# Mutating a minibinder against a *Furculomyces boomerangus* protein

The starting design is a 79-residue minibinder that lays a strand, a loop and a helix against its target, a peroxisomal multifunctional enzyme type 2-like N-terminal domain-containing protein from *Furculomyces boomerangus*. All structures and binding outcomes here are computed, not measured.

Target sequence: MICINNLRYGNTMRITARNQNATIDVETTRKHVFQLKNFSFTERDVILYAFGIGASRKDLPLVYELSPKFHTFPTFPVLAKFFCGVNYGEFLPKFNPMMLLHGEEFVQIHSPIPTSGNFVCTSQVVDIADKGKASAVTMRLSMKDQSGKLIADVESTMFIRGIGGFSKVP

Starting design: MKDEFEILAELKKDDDGLWQMRATPLYFLKDKKPSPSDWSSRIFVLILRALFLFFRQAKDDSDDDDISFARFKVTVVDD

Predicted structure:
Amino acid sequence: MICINNLRYGNTMRITARNQNATIDVETTRKHVFQLKNFSFTERDVILYAFGIGASRKDLPLVYELSPKFHTFPTFPVLAKFFCGVNYGEFLPKFNPMMLLHGEEFVQIHSPIPTSGNFVCTSQVVDIADKGKASAVTMRLSMKDQSGKLIADVESTMFIRGIGGFSKVP
Amino acid sequence: MKDEFEILAELKKDDDGLWQMRATPLYFLKDKKPSPSDWSSRIFVLILRALFLFFRQAKDDSDDDDISFARFKVTVVDD
């Protein structure tokens, strides 16, 4: 069993130098659709994910690929943001990943998730809320197969300390 | 060291058998939030495990209800 605390993200977060004096352009940022890298996974990834979230060897439809009912657990698409997601520093000046606290996770399945394959993901900032000394950022990721069929939507809300006060426009 | 918080989980199954799942840590809904720690990714994992645990329980008790809710107390544990 893989310990969930040792789960590694597919993309290493890279912090590049950015203009820390730039302000957040909320209107432009919300209109932008980020084209992400392909998200690919195998049956092994599906199985390892299932163990990571608490499945046991007795959960054959989740951990045994030869089970007739073998399937991908519906929350699996949340992983796409770690393998091909947007770097928050691209639109949040002074972003410090150490200040991030996870909020709500939302998953909507639109088609059965294959147990392996290559998928195309897009992401969009759907909200940036100014909480004074912090912000709440909501990202929507859409996962589609190679034919363009929508498989899943994932909305993640993060609370980020140290970025706020930008709604006070003189 | 450990912190405790509750997760509100919601499961909904549509007419085609496709799932909608939502999990919200209650600290996110409150004005006072815990300080972000070095283990923010651990909190993310606990959110997903709570959804899985709730899904397993809801499946075993399955009636045709479209929406189910549960509240889970979780503990963040150091290495």

The binder's second strand pairs with a target strand through backbone hydrogen bonds to Glu105, Val107 and Ile109. The following loop lies across target Leu101 and Phe159, and the first helix runs from target Phe82 to Asp59. Mutations always refer to the binder, and each variant is compared with the parent sequence, the best design so far.

## Ser40→Ala, Arg42→Val

In the helix, Ser40 hydrogen-bonds to the backbone of target Leu100, while Arg42 has no lasting contact. Computed binding goes down. Ala40 only grazes target Leu100 and His102, and the binder's loop loses contacts. The missing hydroxyl may be responsible, though Val42 could contribute.

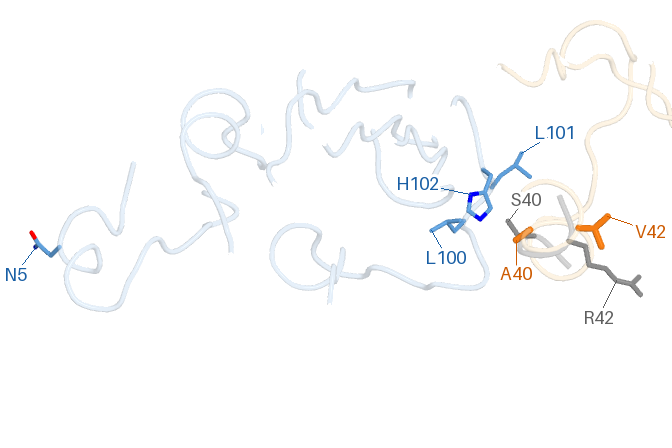
Ser40→Ala and Arg42→Val with target Leu100, Leu101 and His102; old side chains are gray, new ones orange and target residues blue. The close-ups each come from a single predicted structure, whose polar contacts are dashed; the description keeps to bonds found in a majority of the models.

## Leu18→Ser, Arg22→Ser, Pro25→Arg

Along the strand, Leu18 covers target residues Ile109 to Pro112, Arg22 touches Phe106 and forms a salt bridge with Glu104, and Pro25 rests on Gly103. The modelled interaction gets much weaker. No reliable pose emerges, plausibly because the serines give up both nonpolar packing and a charge pair.

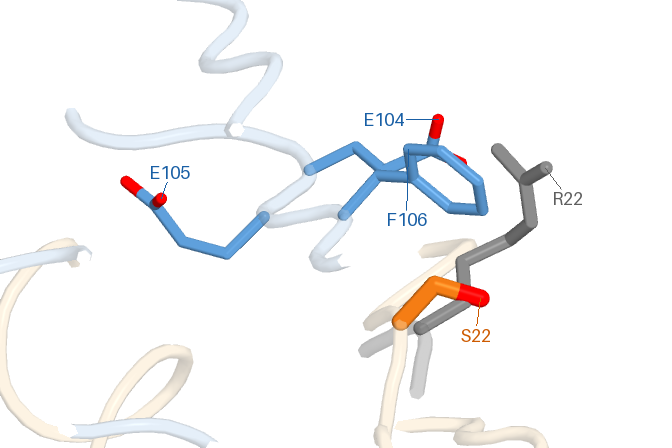
Arg22→Ser, laid onto the parent's pose, with target Glu104 and Phe106.

## Tyr27→Phe, Phe28→Leu

In the loop, Tyr27 lies on target Leu101 and hydrogen-bonds to the His102 backbone; Phe28 meets Gly103, Thr157 and Phe159. The pair is predicted to be tolerated, without a gain, so the parent sequence stays. Phe27 just brushes target His102 and Leu28 loses steady contact. The contacts do not explain why this costs so little.

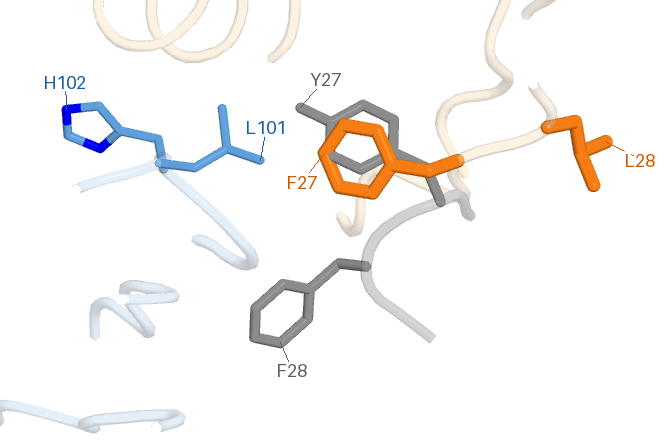
Tyr27→Phe and Phe28→Leu with target Leu101 and His102, the old binder laid onto the new pose.

## Thr24→Ile, Phe44→Leu, Ser62→Asp

Strand residue Thr24 hydrogen-bonds to target Glu104, and helix residue Phe44 sits against Val78, Lys81, Phe82, His102 and Glu105. The binder's Ser62, in a loop, has no stable contact. Computed binding goes up, and all three mutations enter the parent sequence.

Ile24 now packs against target Glu104, Leu44 keeps every partner except Lys81, and Asp62 stays clear. Binder Phe28, Ile43 and Leu48 pick up target Met158, His102 and Thr75, respectively. The smaller leucine may let the helix settle, and isoleucine suits a strand, but their effects cannot be separated.

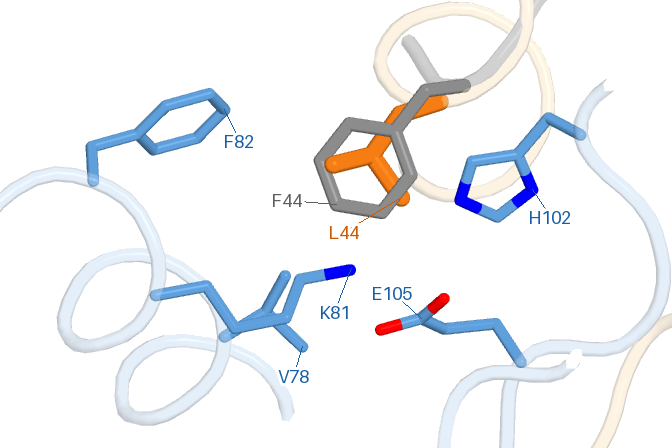
Phe44→Leu among target Val78, Lys81, Phe82, His102 and Glu105.

## Met21→Phe, Phe28→Leu, Pro34→Leu

Strand residue Met21 contacts target Phe73 and Pro74. In the loop, Phe28 spans Gly103 and Thr157 to Phe159, while Pro34 touches Leu101 and makes a backbone hydrogen bond to Arg161. The calculation disfavors this variant. Phe21 adds packing with target Thr75 and Val107, but neither leucine holds a contact, suggesting that the loop's losses outweigh the strand's gains.

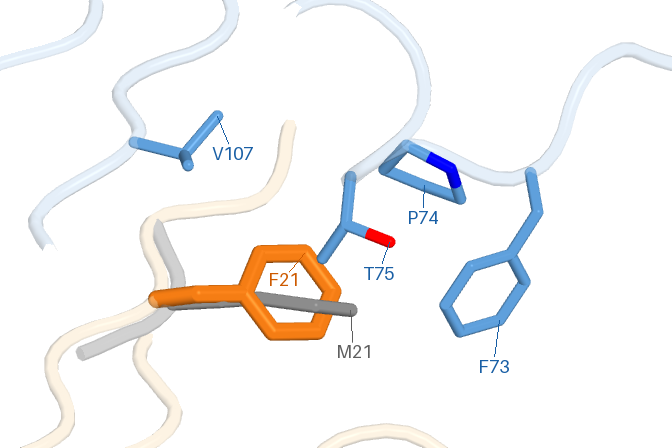
Met21→Phe with target Phe73, Pro74, Thr75 and Val107.

## Phe28→Met, Pro34→Tyr

These mutations replace the loop's ring on target Phe159 and its proline on Leu101. They are predicted to be harmful. Neither new side chain stays on the target, and binder Lys33 lets go of Phe159. Proline's rigidity and phenylalanine's flat face may together help position this loop.

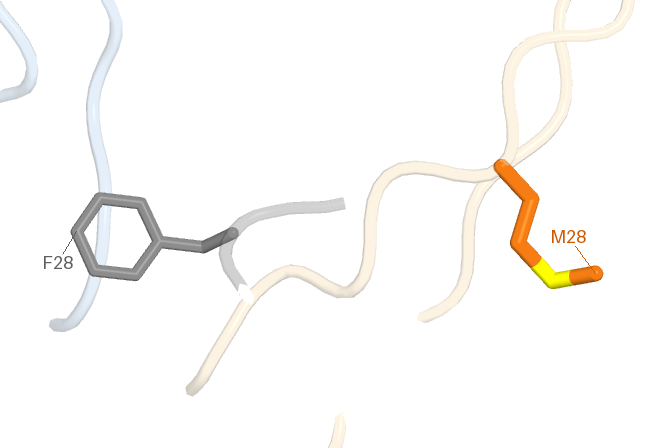
Phe28→Met, the old binder laid onto the new pose, with no target residue near enough to draw.

## Met21→Arg, Ile24→Thr, Tyr27→Arg

Met21 lies against target Phe73 and Pro74, Ile24 against Glu104, and Tyr27 against Leu101. Computed binding drops sharply, leaving no trustworthy pose. Thr24 already worked in the starting model, so suspicion falls on the arginines, which bring charge to nonpolar surfaces.

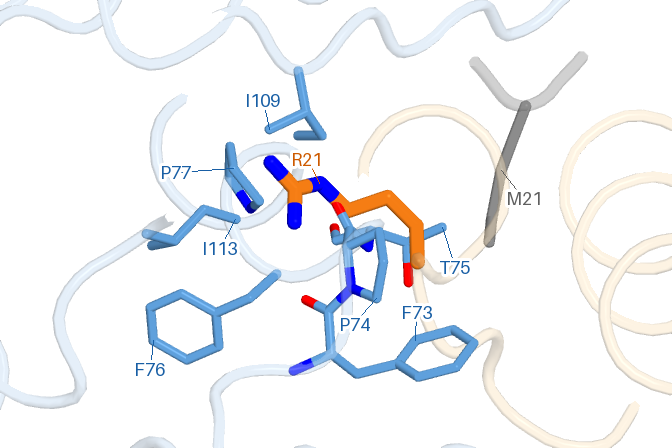
Met21→Arg, laid onto the parent's pose, near target Phe73, Pro74 and Ile109.

## Ile24→Asn, Phe28→His, Leu48→Tyr

Ile24 touches target Glu104, Phe28 covers the patch around Phe159, and Leu48 projects from the helix toward Tyr49, Thr75 and Val78. This set is predicted to be highly damaging, and the binder's placement becomes uncertain. All three replacements are more polar, and tyrosine may also crowd the space that leucine fills.

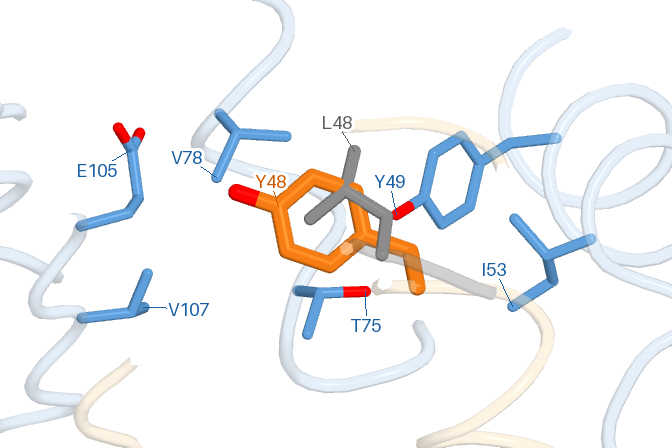
Leu48→Tyr with target Tyr49, Thr75 and Val78.

## Leu48→Arg, Leu51→Ile, Arg56→Gln

On the helix, Leu48 nestles by target Val78, Leu51 skims Thr75, and Arg56 forms a salt bridge with Asp59. The calculation strongly disfavors the variant and finds no dependable pose. A likely explanation is that charge enters a largely nonpolar site while disappearing from beside an acidic residue.

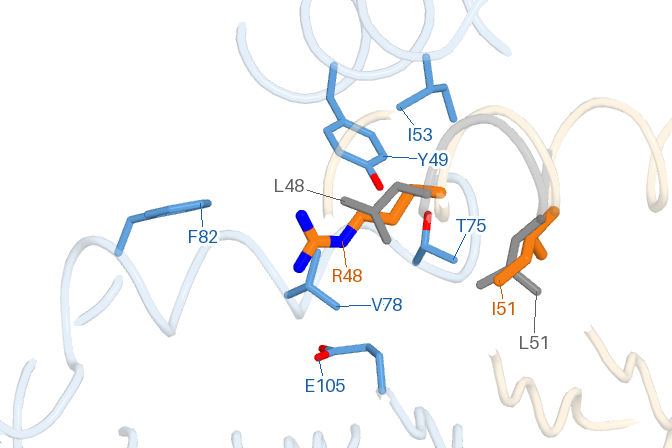
Leu48→Arg and Leu51→Ile with target Tyr49, Thr75 and Val78.

## Leu48→Val, Phe52→Leu, Arg56→Tyr

Between Leu48 on target Val78 and Arg56 on Asp59, the binder's Phe52 contacts target Ile53, Gly54, Ala55, Leu62 and Phe73. The modelled interaction weakens greatly, with no convincing pose. Two smaller side chains probably underfill their sites, and tyrosine cannot supply the salt bridge.

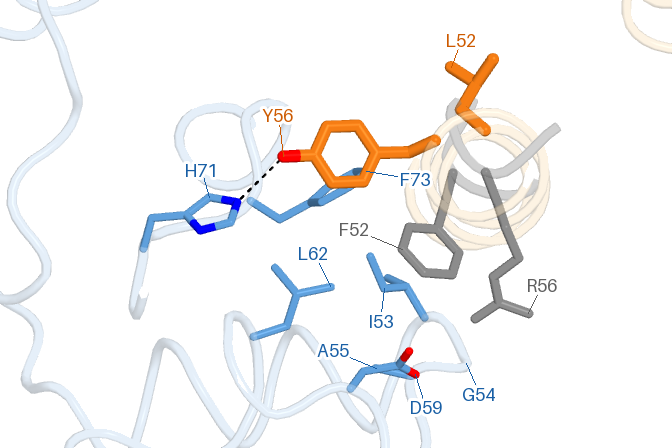
Phe52→Leu and Arg56→Tyr with target Ile53, Asp59, Leu62 and Phe73.

## Trp19→Tyr, Phe28→Leu, Arg56→Lys

Strand residue Trp19 rests on target Pro74 and bonds to Ile109 through its backbone; Phe28 meets Phe159, and Arg56 pairs with Asp59. Computed binding falls. Tyr19 and Lys56 preserve their predecessors' contacts, whereas Leu28 disengages and binder Met21 slips off target Phe73. Since Leu28 was tolerated alongside Phe27 in the starting design, any cost it carries seems to depend on context.

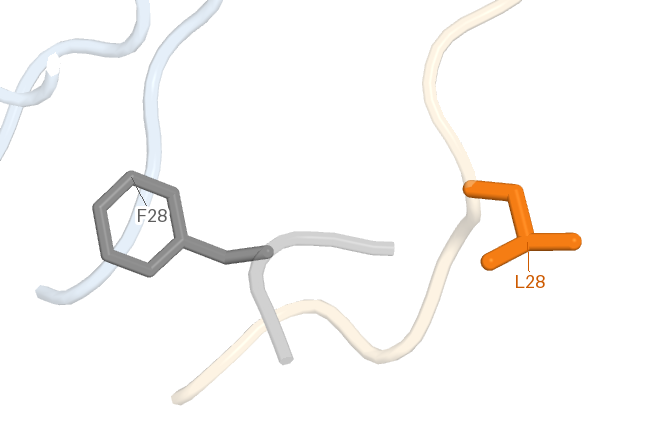
Phe28→Leu, the old binder laid onto the new pose, with no target residue in drawing range.

## Pro25→Lys, Leu48→Gln

Pro25 sits on target Gly103, and Leu48 on Tyr49, Thr75 and Val78. The pair is predicted to be very harmful. Lys25 gains a backbone hydrogen bond to target Gly103 and Gln48 bonds to Tyr49, but the pose shifts and binder Phe28 leaves Gly103 and Thr157. The new bonds apparently do not repay the lost packing.

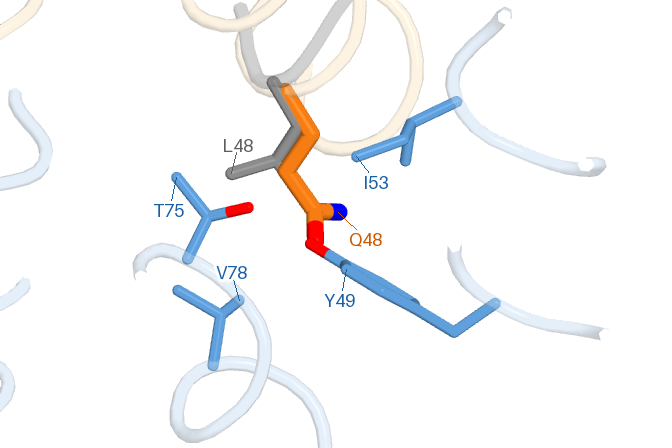
Leu48→Gln with target Tyr49, Ile53, Thr75 and Val78.

## Leu18→Val, Phe52→Tyr

Leu18 reaches across target Ile109 to Pro112, and Phe52 occupies the site lined by Ile53, Leu62 and Phe73. The modelled interaction gets weaker. Tyr52 retains the same partners, but Val18 touches only target His110, and neighboring strand contacts fade. Valine is probably too short, although the added hydroxyl may also carry a cost.

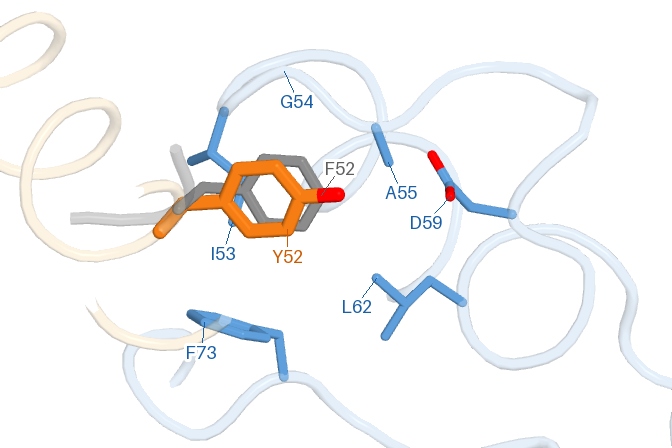
Phe52→Tyr with target Ile53, Ala55, Leu62 and Phe73.

## Arg22→Ile, Tyr27→Trp

Arg22 pairs with target Glu104 and lies along Phe106; Tyr27 engages Leu101 and the His102 backbone. The mutations are predicted to be severely damaging, and no credible pose remains. Losing the salt bridge is one possible cause, and tryptophan's bulk in the loop is another.

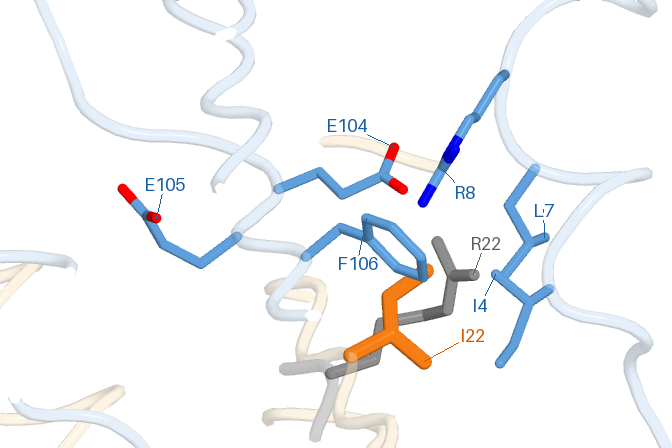
Arg22→Ile with target Glu104, Glu105 and Phe106.

## Ser37→Pro, Phe55→Tyr

Loop residue Ser37 makes no persistent contact, while Phe55 on the helix leans on target Phe73. The calculation favors this variant, which becomes the parent sequence.

Tyr55 stays on target Phe73, and Pro37 lightly touches Leu101. Binder Phe28 gains target His102, and Pro36 gains Leu100. Proline may stiffen the loop in a useful shape, though tyrosine's contribution cannot be excluded.

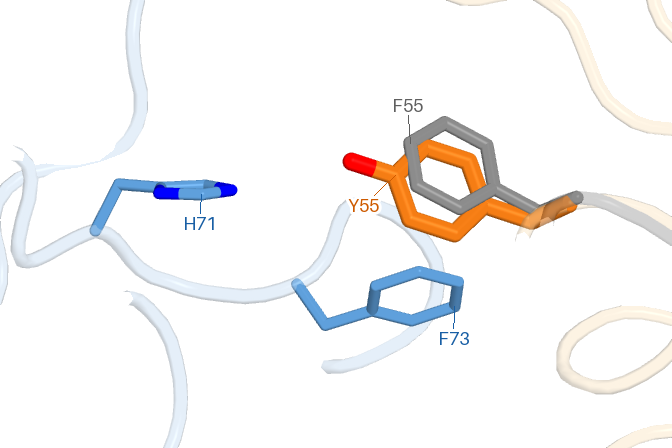
Phe55→Tyr beside target His71 and Phe73.

## Trp19→Phe, Pro25→Gly, Ala58→Leu

Trp19 contacts target Pro74 and Pro25 contacts Gly103; Ala58, on the helix, has no regular partner. Computed binding goes far down. Phe19 keeps its contacts, Leu58 finds none, and Gly25 bonds to the target's Gly103 backbone. The pose moves, taking binder Phe28 off target His102 and Gly103, perhaps because proline no longer constrains the strand's end.

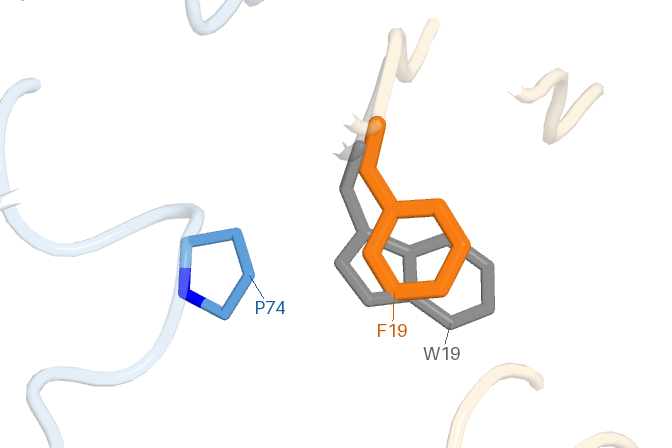
Trp19→Phe beside target Pro74.

## Trp19→Phe, Trp39→Pro, Val45→Leu

Trp19 lies on target Pro74, whereas neither Trp39 in the loop nor Val45 in the helix consistently touches the target. The modelled interaction becomes far weaker. Phe19 leaves Pro74, and binder Leu18 swings there from target His110, Ser111 and Pro112. Pro39 makes no steady contact and Leu45 only skims target Gly52, so they may act indirectly through the binder's shape.

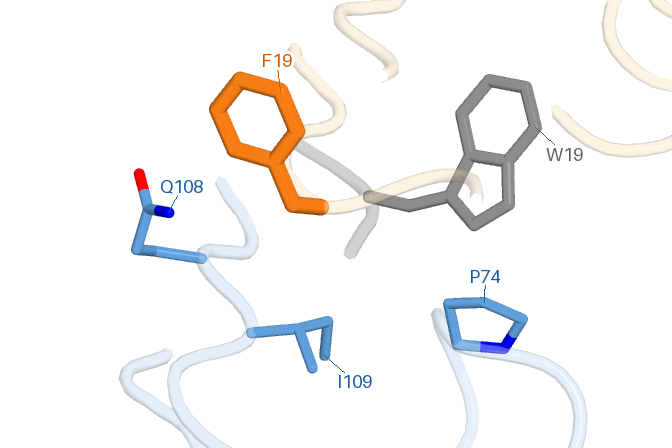
Trp19→Phe with target Pro74, Gln108 and Ile109.

## Trp19→Tyr, Met21→Phe, Pro25→Met

On the strand, Trp19 meets target Pro74, Met21 meets Phe73 and Pro74, and Pro25 meets Gly103. This combination is heavily disfavored by the calculation. Both aromatic replacements keep their contacts, and Phe21 adds target Thr75. Met25 reaches His102 and bonds to the Gly103 backbone, but binder Phe28 loses target His102, Gly103 and Thr157. Replacing Pro25 again appears to unsettle the loop.

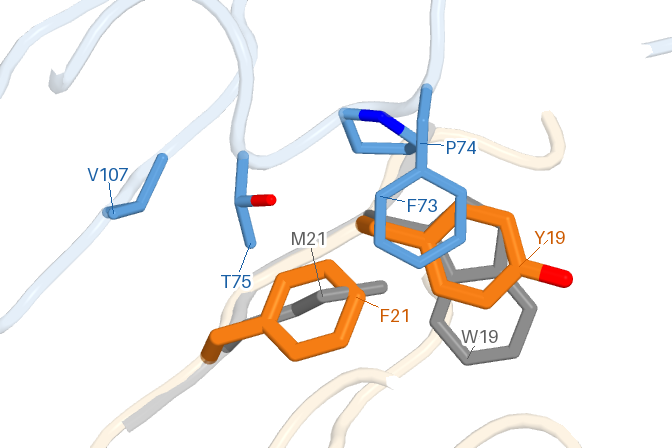
Trp19→Tyr and Met21→Phe with target Phe73, Pro74, Thr75 and Val107.

## The final design

The best design carries Thr24→Ile, Ser37→Pro, Phe44→Leu, Phe55→Tyr and Ser62→Asp. Its predicted binding is much stronger than that of the starting design, and its interface is modelled with confidence.

Final sequence: MKDEFEILAELKKDDDGLWQMRAIPLYFLKDKKPSPPDWSSRILVLILRALFLFYRQAKDDDDDDDISFARFKVTVVDD

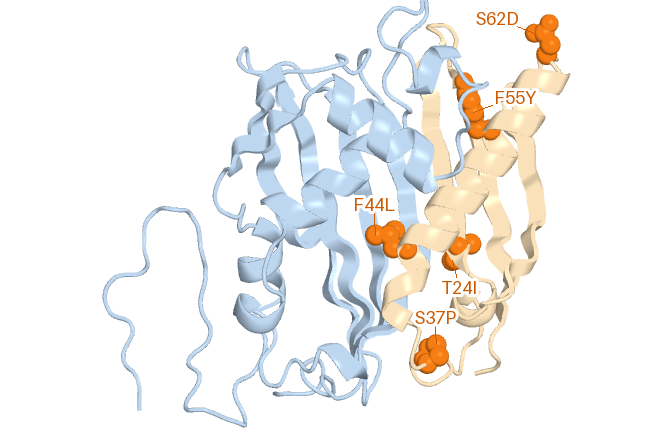
The final complex, with the target pale blue, the binder pale orange and the mutated side chains as orange spheres.

## What this target wants from a binder

The predictions favor a strand paired with target Glu105 to Ile109, with a leucine-sized side chain at binder position 18, bulky nonpolar residues at 19 and 21, and arginine at 22 facing target Glu104. They favor a loop shaped by prolines at 25, 34 and 37, with aromatic rings at 27 and 28, although a variant changing both rings is tolerated.

On the helix, the predictions favor Ser40 bonding to the target backbone, leucines at 44 and 48 around target Val78, aromatic rings at 52 and 55 against target Phe73, and a positive charge at 56 for target Asp59.

The calculation disfavors variants that put charge at binder position 21, polar groups at 48, or smaller side chains at 18 and 52, as well as those removing either salt bridge. Every variant lacking Pro25 has much weaker predicted binding, even with an extra backbone hydrogen bond. Because mutations come in groups, each of these preferences remains an inference.